# Designing a minibinder for regulator of ribonuclease activity B

Our target was regulator of ribonuclease activity B from Gilliamella: MKDQIILAQQDTNAIIEELLEDGSDPHALYIIEHHVSSQNFDKLEKVAVEAYKLGYEATDPDEDVDDAGNVVIAFDIVTESPLKAELINAQIAEIINLTAQFGVNYDGWGTYFEDGSDDDFDDNELMETLH

We started from this minibinder: LRYYYPPNMPLWRAYRRLRRMLSEMLVEVRDPEIRRMLRRAERIEDPEEFIRRMEEIFREYRRRRR

A model of the two together, with the target as the first chain:
């Protein structure tokens, strides 16, 4: 459990740095997706209920096939968050503890960012205009 | 537009998410060259090759928008 959390958190700083290099504003809110899966739909439903109680949202479940060829059910546990490592790492630890409680897999997390058209322009728009 | 995720995410999960990202980009992206790259990537069946190609597309798209 502690080793799983440490491994899941090890890349957060590097990912935030990459987002900043690409022009993101760390104080804006980004959609953080925590990916979960299980072969057992009832366990996933319990995880979704508890995630909602914690203030997250959940996407609709879908079926897929994992790397071992097993049919799995998967969805994302979603929240909005600034790009701060302590906040994202707290989410990671919270969701891993939750999935472990119900025997559900934690598959990692991700976010998306569109350069130049969304949250990133608040401070940088003036520089582009001056050119 | 780019998706950011840790390198230790399971292959099937990254593949699934980037397939969804490709579909979203084909709706939103207007750059003809990026769209051509996306359509070529759409035909890739090998998950590792698909993911590598999507990461190349993300870099090229970012470069062309700057």
């Amino acid at each position: 459990m502690k080793d799983q959390i440490i491994l899941a958190q090890q890349d957060t700083n590097a990912i935030i740095e990459e987002l900043l290099e690409d022009g993101s504003d760390p104080h804006a809110l980004y959609i953080i997706e925590h990916h979960v899966s299980s072969q057992n739909f009832d366990k996933l439903e319990k995880v979704a209920v508890e995630a909602y109680k914690l203030g997250y949202e959940a996407t609709d479940p879908d079926e897929d096939v994992d790397d071992a060829g097993n049919v799995v059910i998967a969805f994302d546990i979603v929240t909005e968050s600034p790009l701060k490592a302590e906040l994202i790492n707290a989410q990671i630890a919270e969701i891993i503890n939750l999935t472990a409680q119900f025997g559900v897999n934690y598959d990692g997390w991700g976010t998306y960012f569109e350069d130049g058209s969304d949250d990133d322009f608040d401070d940088n728009e003036l520089m582009e205009t001056l050119h | 537009l780019r998706y950011y995720y840790p390198p230790n995410m399971p292959l099937w999960r990254a593949y699934r998410r980037l397939r969804r990202m490709l579909s979203e980009m084909l709706v939103e992206v207007r750059d003809p060259e990026i769209r051509r790259m996306l359509r070529r990537a759409e035909r890739i069946e090998d998950p590792e090759e698909f993911i590598r190609r999507m990461e190349e597309i993300f870099r090229e798209y970012r470069r062309r928008r700057r």

All the structures and binding outcomes here were predicted by computation, and none was measured.

## The N-terminus and the first helix

For our first mutant, changing binder Arg2 to His, Pro6 to Arg and Arg66 to Asn was predicted to hinder binding severely. In the parent, Arg2 formed salt bridges with target Glu18 and Asp22, and Pro6 rested against target Asp11, Ile15 and Trp109. The mutant could not be placed reliably, so we could not single out a cause.

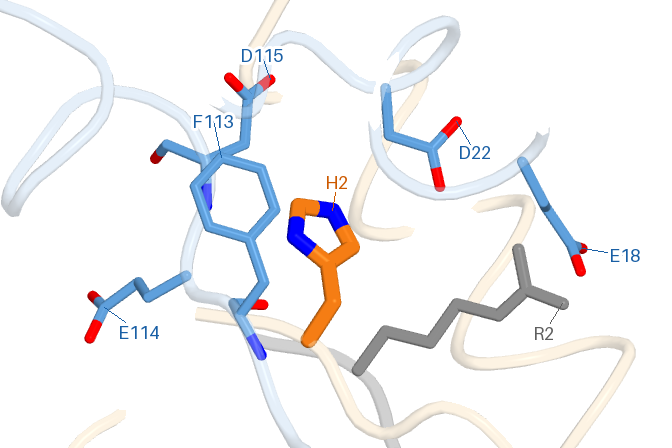
Arg2 to His, overlaid on the parent's pose, with the old side chain gray, the new one orange and target residues, including Glu18, Asp22 and Phe113, blue. Only one of the repeated predictions is pictured each time, with dashes for its possible hydrogen bonds; the text counts only contacts that most of the models share.

Predicted binding after Leu11 to Asn and Arg66 to His was weaker. Position 11 kept its backbone hydrogen bond to target Asp67, and position 66 had no lasting contact either way. Losses elsewhere, including binder Arg20's salt bridge to target Glu33, may have contributed.

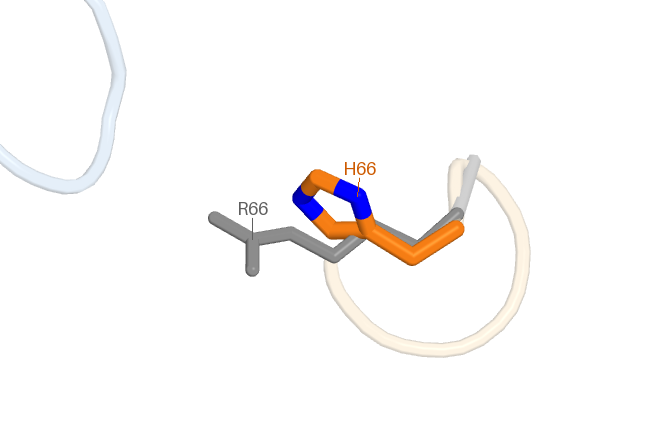
Arg66 to His, with the parent overlaid on the new pose and no target residue close enough to draw.

The mutant with Leu1 to Pro and Pro47 to Lys showed improved predicted binding and became the parent. Pro1 lay against target Tyr112 and Glu114, just as leucine had, while Lys47 only grazed target Asp67. The contacts offered no clear explanation.

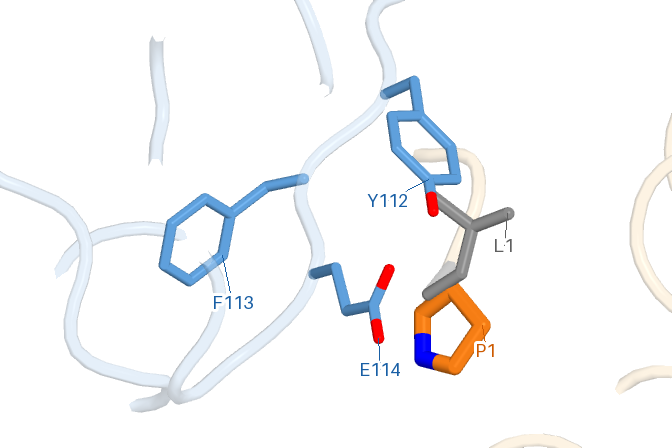
Leu1 to Pro, beside target Tyr112, Phe113 and Glu114.

Next, Tyr3 to Arg, Pro6 to Phe and Asn8 to Glu were predicted to hinder binding greatly. No convincing complex emerged. Tyr3, on the binder's strand, had hydrogen-bonded to target Glu33 and His35 while lying along target residues 110 to 112, a double role that arginine might fill poorly.

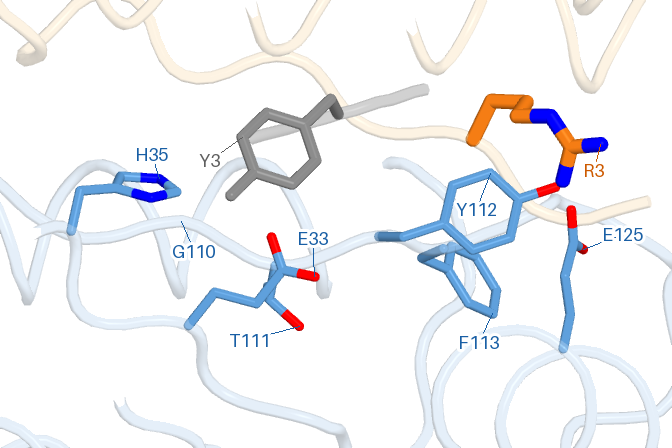
Tyr3 to Arg, overlaid on the parent's pose, near target Glu33, His35 and Tyr112.

Computed binding after Leu11 to Pro and Arg20 to Trp was weaker. Trp20 reached target Tyr112, but position 11 traded its backbone hydrogen bond to target Asp67 for simple packing. Proline has no amide hydrogen to donate, which may have mattered here.

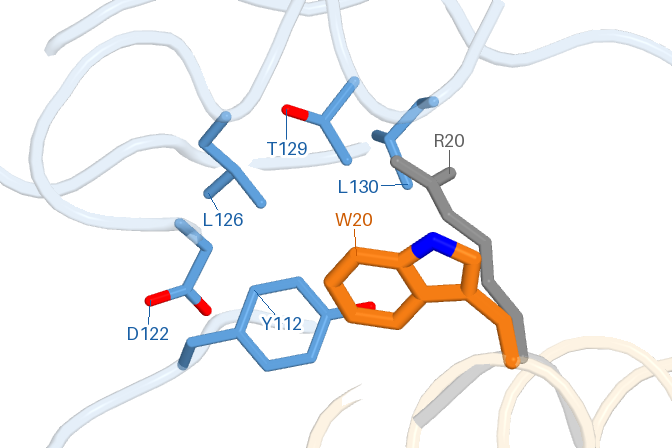
Arg20 to Trp, near target Tyr112, Asp122 and Leu126.

The mutant with Pro1 to Leu and Arg2 to Pro showed reduced predicted binding. Leu1 only skimmed target Tyr112, where proline had packed. Pro2 kept the backbone hydrogen bond to target Phe113 and leaned against that residue, but gave up the salt bridges to target Glu18 and Asp22.

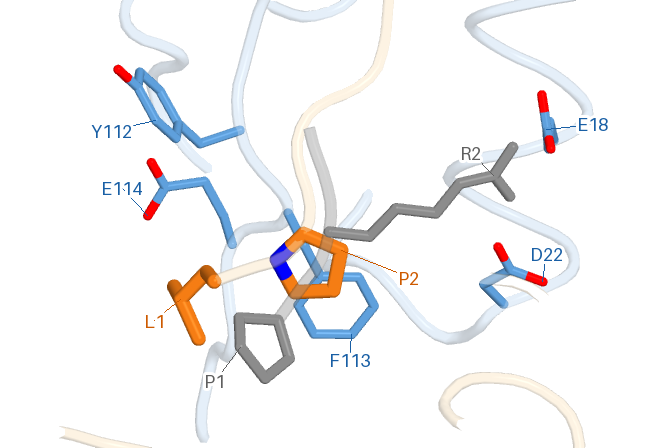
Pro1 to Leu and Arg2 to Pro, near target Glu18, Asp22, Tyr112 and Phe113.

Together, Arg2 to Pro, Asn8 to Asp and Arg62 to Leu were predicted to help binding, giving us a new parent. Pro2 and Leu62, in the third helix, both packed against target Phe113. That nonpolar contact may have outweighed the lost salt bridges and Asp8's proximity to the like-charged target Asp11. Notice that Pro2 also appeared in the previous mutant, so its companions mattered.

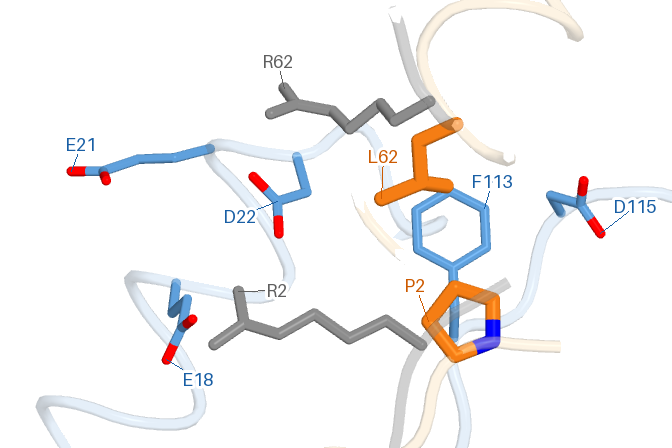
Arg2 to Pro and Arg62 to Leu, near target Glu18, Asp22 and Phe113.

## Around target Trp109 and Tyr112

Modelled binding after Tyr5 to Asn, Pro6 to Ala and Met21 to Leu was weaker. Position 5 remained peripheral. Ala6 exchanged packing for a backbone hydrogen bond to target Trp109, while Leu21 met target Phe121 instead of Tyr112. The new bond apparently could not cover the losses.

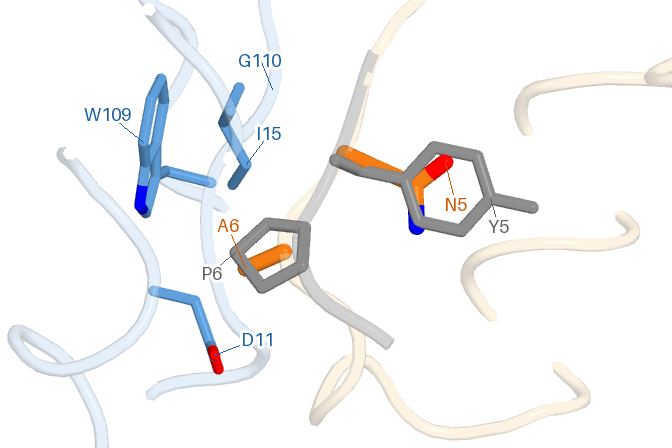
Tyr5 to Asn and Pro6 to Ala, near target Asp11, Ile15 and Trp109.

The mutant with Pro2 to Lys and Met21 to Leu showed sharply reduced predicted binding. Lys2 restored the salt bridges to target Glu18 and Asp22 but lost the packing against target Phe113, and Leu21 left target Tyr112. This suggested that covering these aromatic residues was worth more than pairing charges.

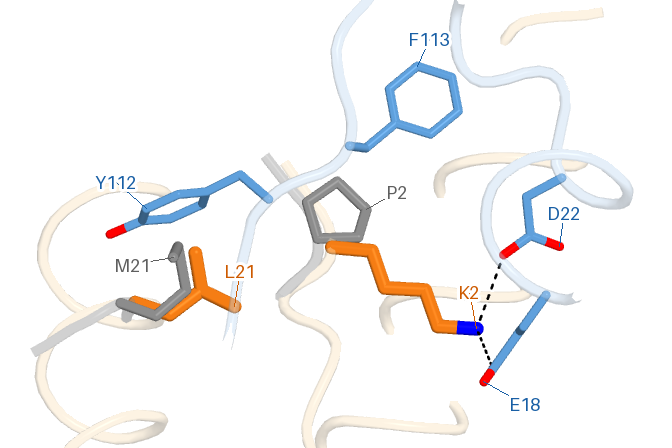
Pro2 to Lys and Met21 to Leu, near target Glu18, Asp22, Tyr112 and Phe113.

For this binder, Pro6 to Ser and Met21 to Val were predicted to help binding, and both passed into the parent. Ser6 made the backbone hydrogen bond to target Trp109 that alanine had made, and its hydroxyl also bonded to that residue's backbone. Val21 stayed on target Tyr112. Either change could have driven the gain.

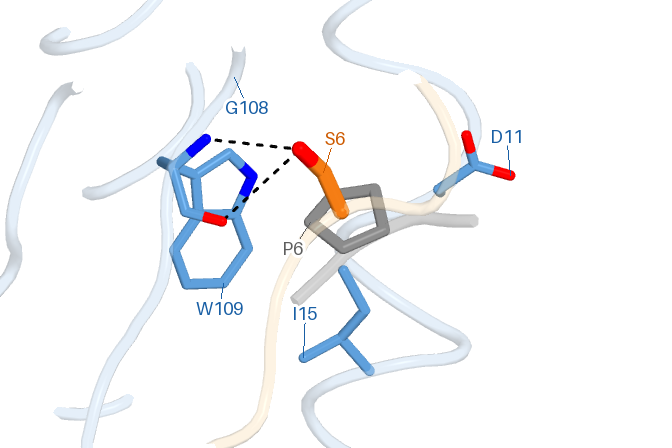
Pro6 to Ser, near target Asp11, Gly108 and Trp109.

## The target's sheet and the patch at Phe113

Predicted binding after Pro10 to Lys, Trp12 to His and Arg17 to Gln was far weaker, and the binder's placement became uncertain. Trp12 had spread across target Ser37, Asp64, Asp66, Asp67, Val72 and Ala74, while Arg17 paired with target Glu33 and Asp76. A smaller ring and a neutral amide would probably replace them poorly.

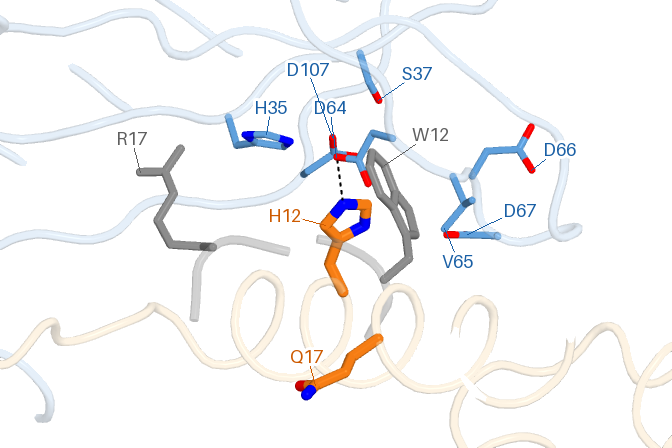
Trp12 to His and Arg17 to Gln, near target His35, Ser37, Asp64 and Asp67.

The mutant with Tyr3 to Leu and Pro10 to Asn showed greatly reduced predicted binding, with no dependable arrangement on the target. Leucine could not supply tyrosine's hydrogen bonds to target Glu33 and His35, although replacing Pro10, which sat against target Asp107, may also have hurt.

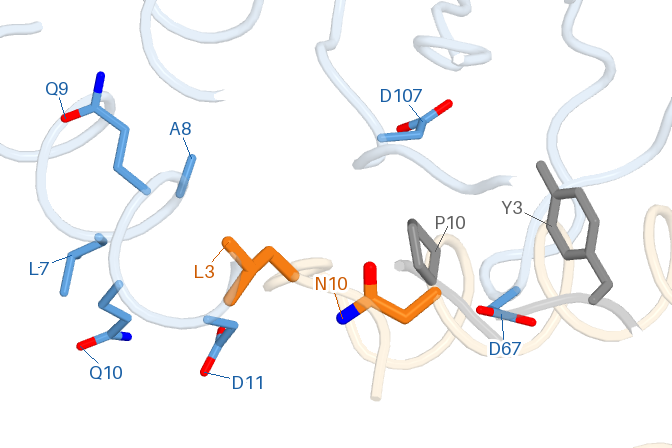
Tyr3 to Leu and Pro10 to Asn, overlaid on the parent's pose, with target Asp11, Asp67 and Asp107.

Changing Pro1 to Phe and Leu62 to Tyr was predicted to hinder binding severely. Phe1 hardly engaged target Tyr112. Tyr62 kept leucine's partners, target Asp22 and Phe113, but binder Tyr4 no longer packed against that aspartate, perhaps because the extra bulk crowded it.

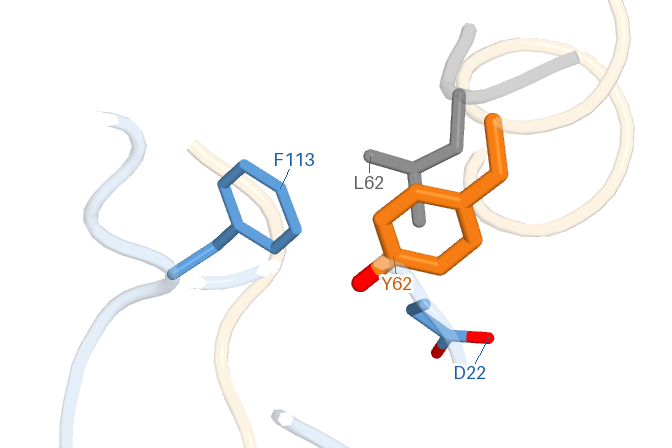
Leu62 to Tyr, beside target Asp22 and Phe113.

## The loop after the binder's strand

Computed binding after Tyr5 to His and Ser6 to Phe was much weaker. His5 stayed peripheral. Phe6 gained packing against target Ala8, Asp11, Gly108 and Trp109, but serine's side-chain hydrogen bond disappeared and binder Asp8 again approached target Asp11. Those polar costs may have exceeded the packing gain.

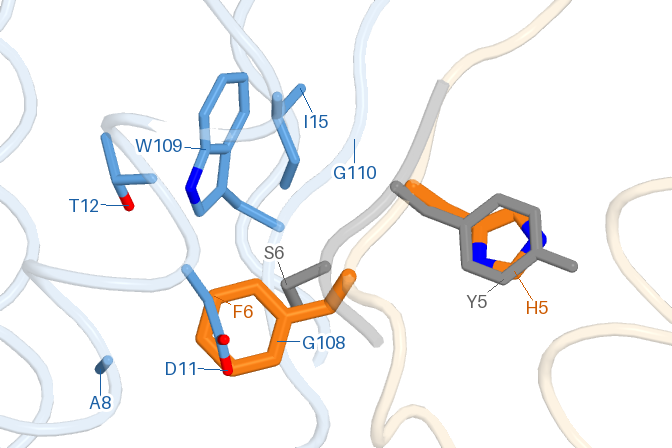
Tyr5 to His and Ser6 to Phe, near target Ala8, Asp11 and Trp109.

The mutant with Ser6 to Trp, Asp8 to Arg and Leu62 to Trp showed far poorer predicted binding. Arg8 gained a salt bridge to target Asp11, but the binder shifted, losing the hydrogen bonds from position 6 to target Trp109 and from position 2 to target Phe113. The large rings may not have fitted the parent's arrangement.

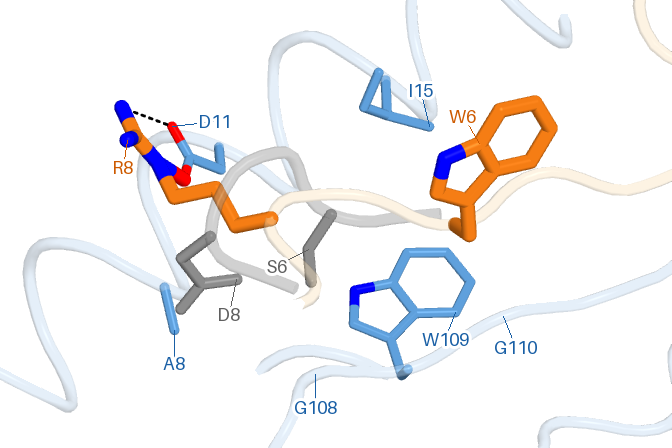
Ser6 to Trp and Asp8 to Arg, near target Asp11, Ile15 and Trp109.

Pro7 to His and Met9 to Phe were predicted to hinder binding greatly. His7 hydrogen-bonded to target Asp11 and Trp109, and Phe9's backbone to target Asp107. Yet the binder moved, taking Pro1 off target Tyr112 and Pro2 off target Phe113. Gains in the loop seemed to come at the N-terminus's expense.

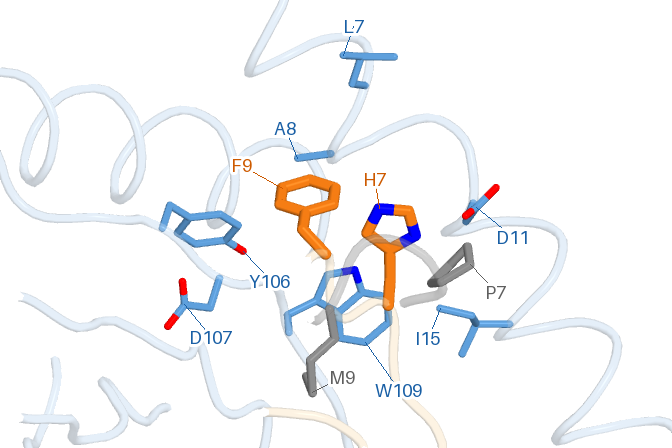
Pro7 to His and Met9 to Phe, near target Asp11, Tyr106, Asp107 and Trp109.

## The first helix and its acidic partners

Modelled binding after Tyr3 to Ile, Met9 to Ala and Arg16 to Glu was far weaker. Ile3 lost the hydrogen bonds to target Glu33 and His35, Ala9 scarcely reached the target, and Glu16 put a negative charge beside target Asp64, where there had been a salt bridge. Each plausibly contributed.

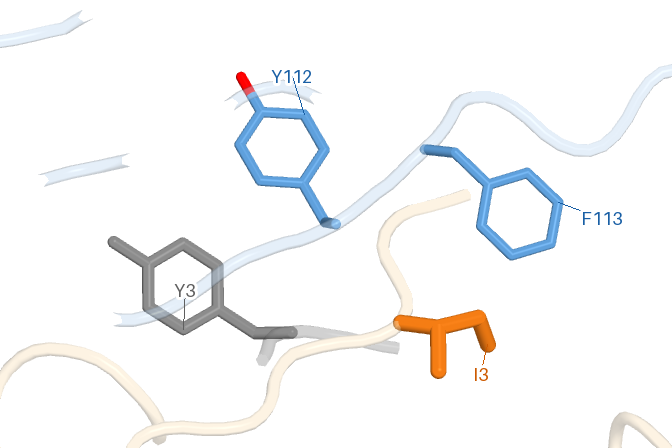
Tyr3 to Ile, with the parent overlaid on the new pose, near target Tyr112 and Phe113.

The mutant with Pro1 to Leu, Arg17 to Lys and Val21 to Phe showed greatly reduced predicted binding. Leu1 moved from target Tyr112 to Phe113, while Phe21 stayed on that tyrosine. Lys17 kept the salt bridge to target Glu33 but lost target Asp76 and His35, suggesting that arginine's broader charged group spanned this site better.

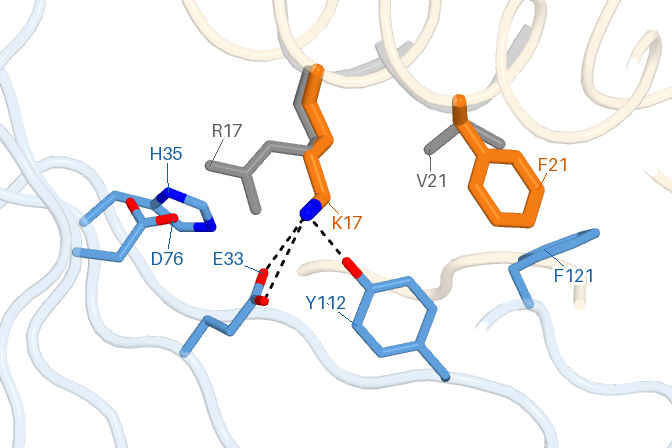
Arg17 to Lys and Val21 to Phe, near target Glu33, His35, Asp76 and Tyr112.

Arg16 to Pro, Val21 to Leu and Leu62 to His were predicted to hinder binding severely. Positions 21 and 62 kept their partners, but Pro16 lost the salt bridge to target Asp64. Proline may also have distorted the helix, since binder Leu11 and Arg13 lost hydrogen bonds to target Asp67 and His35, respectively.

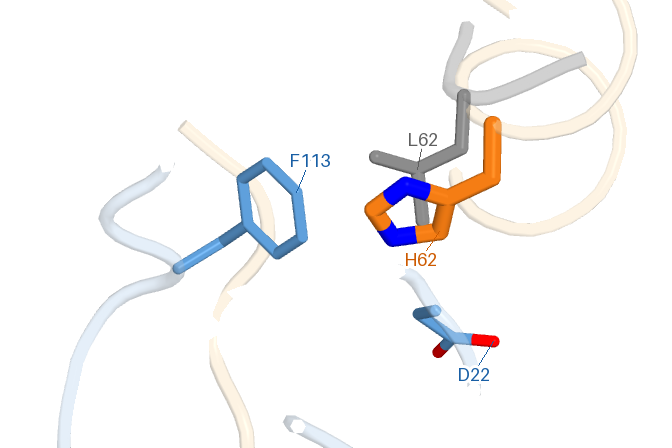
Leu62 to His, beside target Asp22 and Phe113.

## The whole interface

Our best design was the parent that emerged from Pro6 to Ser and Met21 to Val. It also carried Leu1 to Pro, Arg2 to Pro, Asn8 to Asp, Pro47 to Lys and Arg62 to Leu. Its interface was confidently modelled, and its predicted binding was far better than at the start.

Its sequence was: PPYYYSPDMPLWRAYRRLRRVLSEMLVEVRDPEIRRMLRRAERIEDKEEFIRRMEEIFREYLRRRR

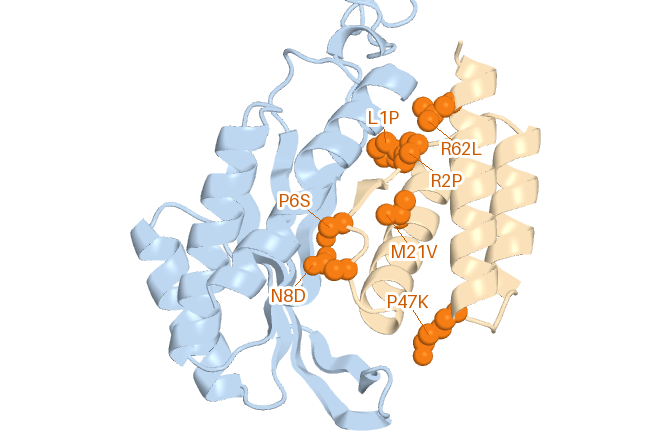
The final complex, with the target pale blue, the binder pale orange and side chains that differ from the start as orange spheres.

So what did this target want? Because changes came in groups, our preferences for single positions remained inferences. The predictions favored a short binder strand, with Tyr3 hydrogen-bonding to target Glu33 and His35, and Tyr4 to target Asp22 and the backbone of target Thr111. They favored a small, polar Ser6 at target Trp109, and compact nonpolar side chains nearby: Pro1 and Val21 on target Tyr112, and Pro2 and Leu62 on target Phe113. Along the binder's first helix, they favored keeping Trp12's broad ring, with Arg13, Arg16 and Arg17 facing the target's acidic Glu33, Asp64, Asp76 and Asp107.

The predictions argued against replacing binder Tyr3, adding bulky rings at positions 1, 6, 9, 21 or 62, or putting an acid or proline at position 16. Above all, they favored preserving the fit at target Tyr112 and Phe113 over adding salt bridges at its expense.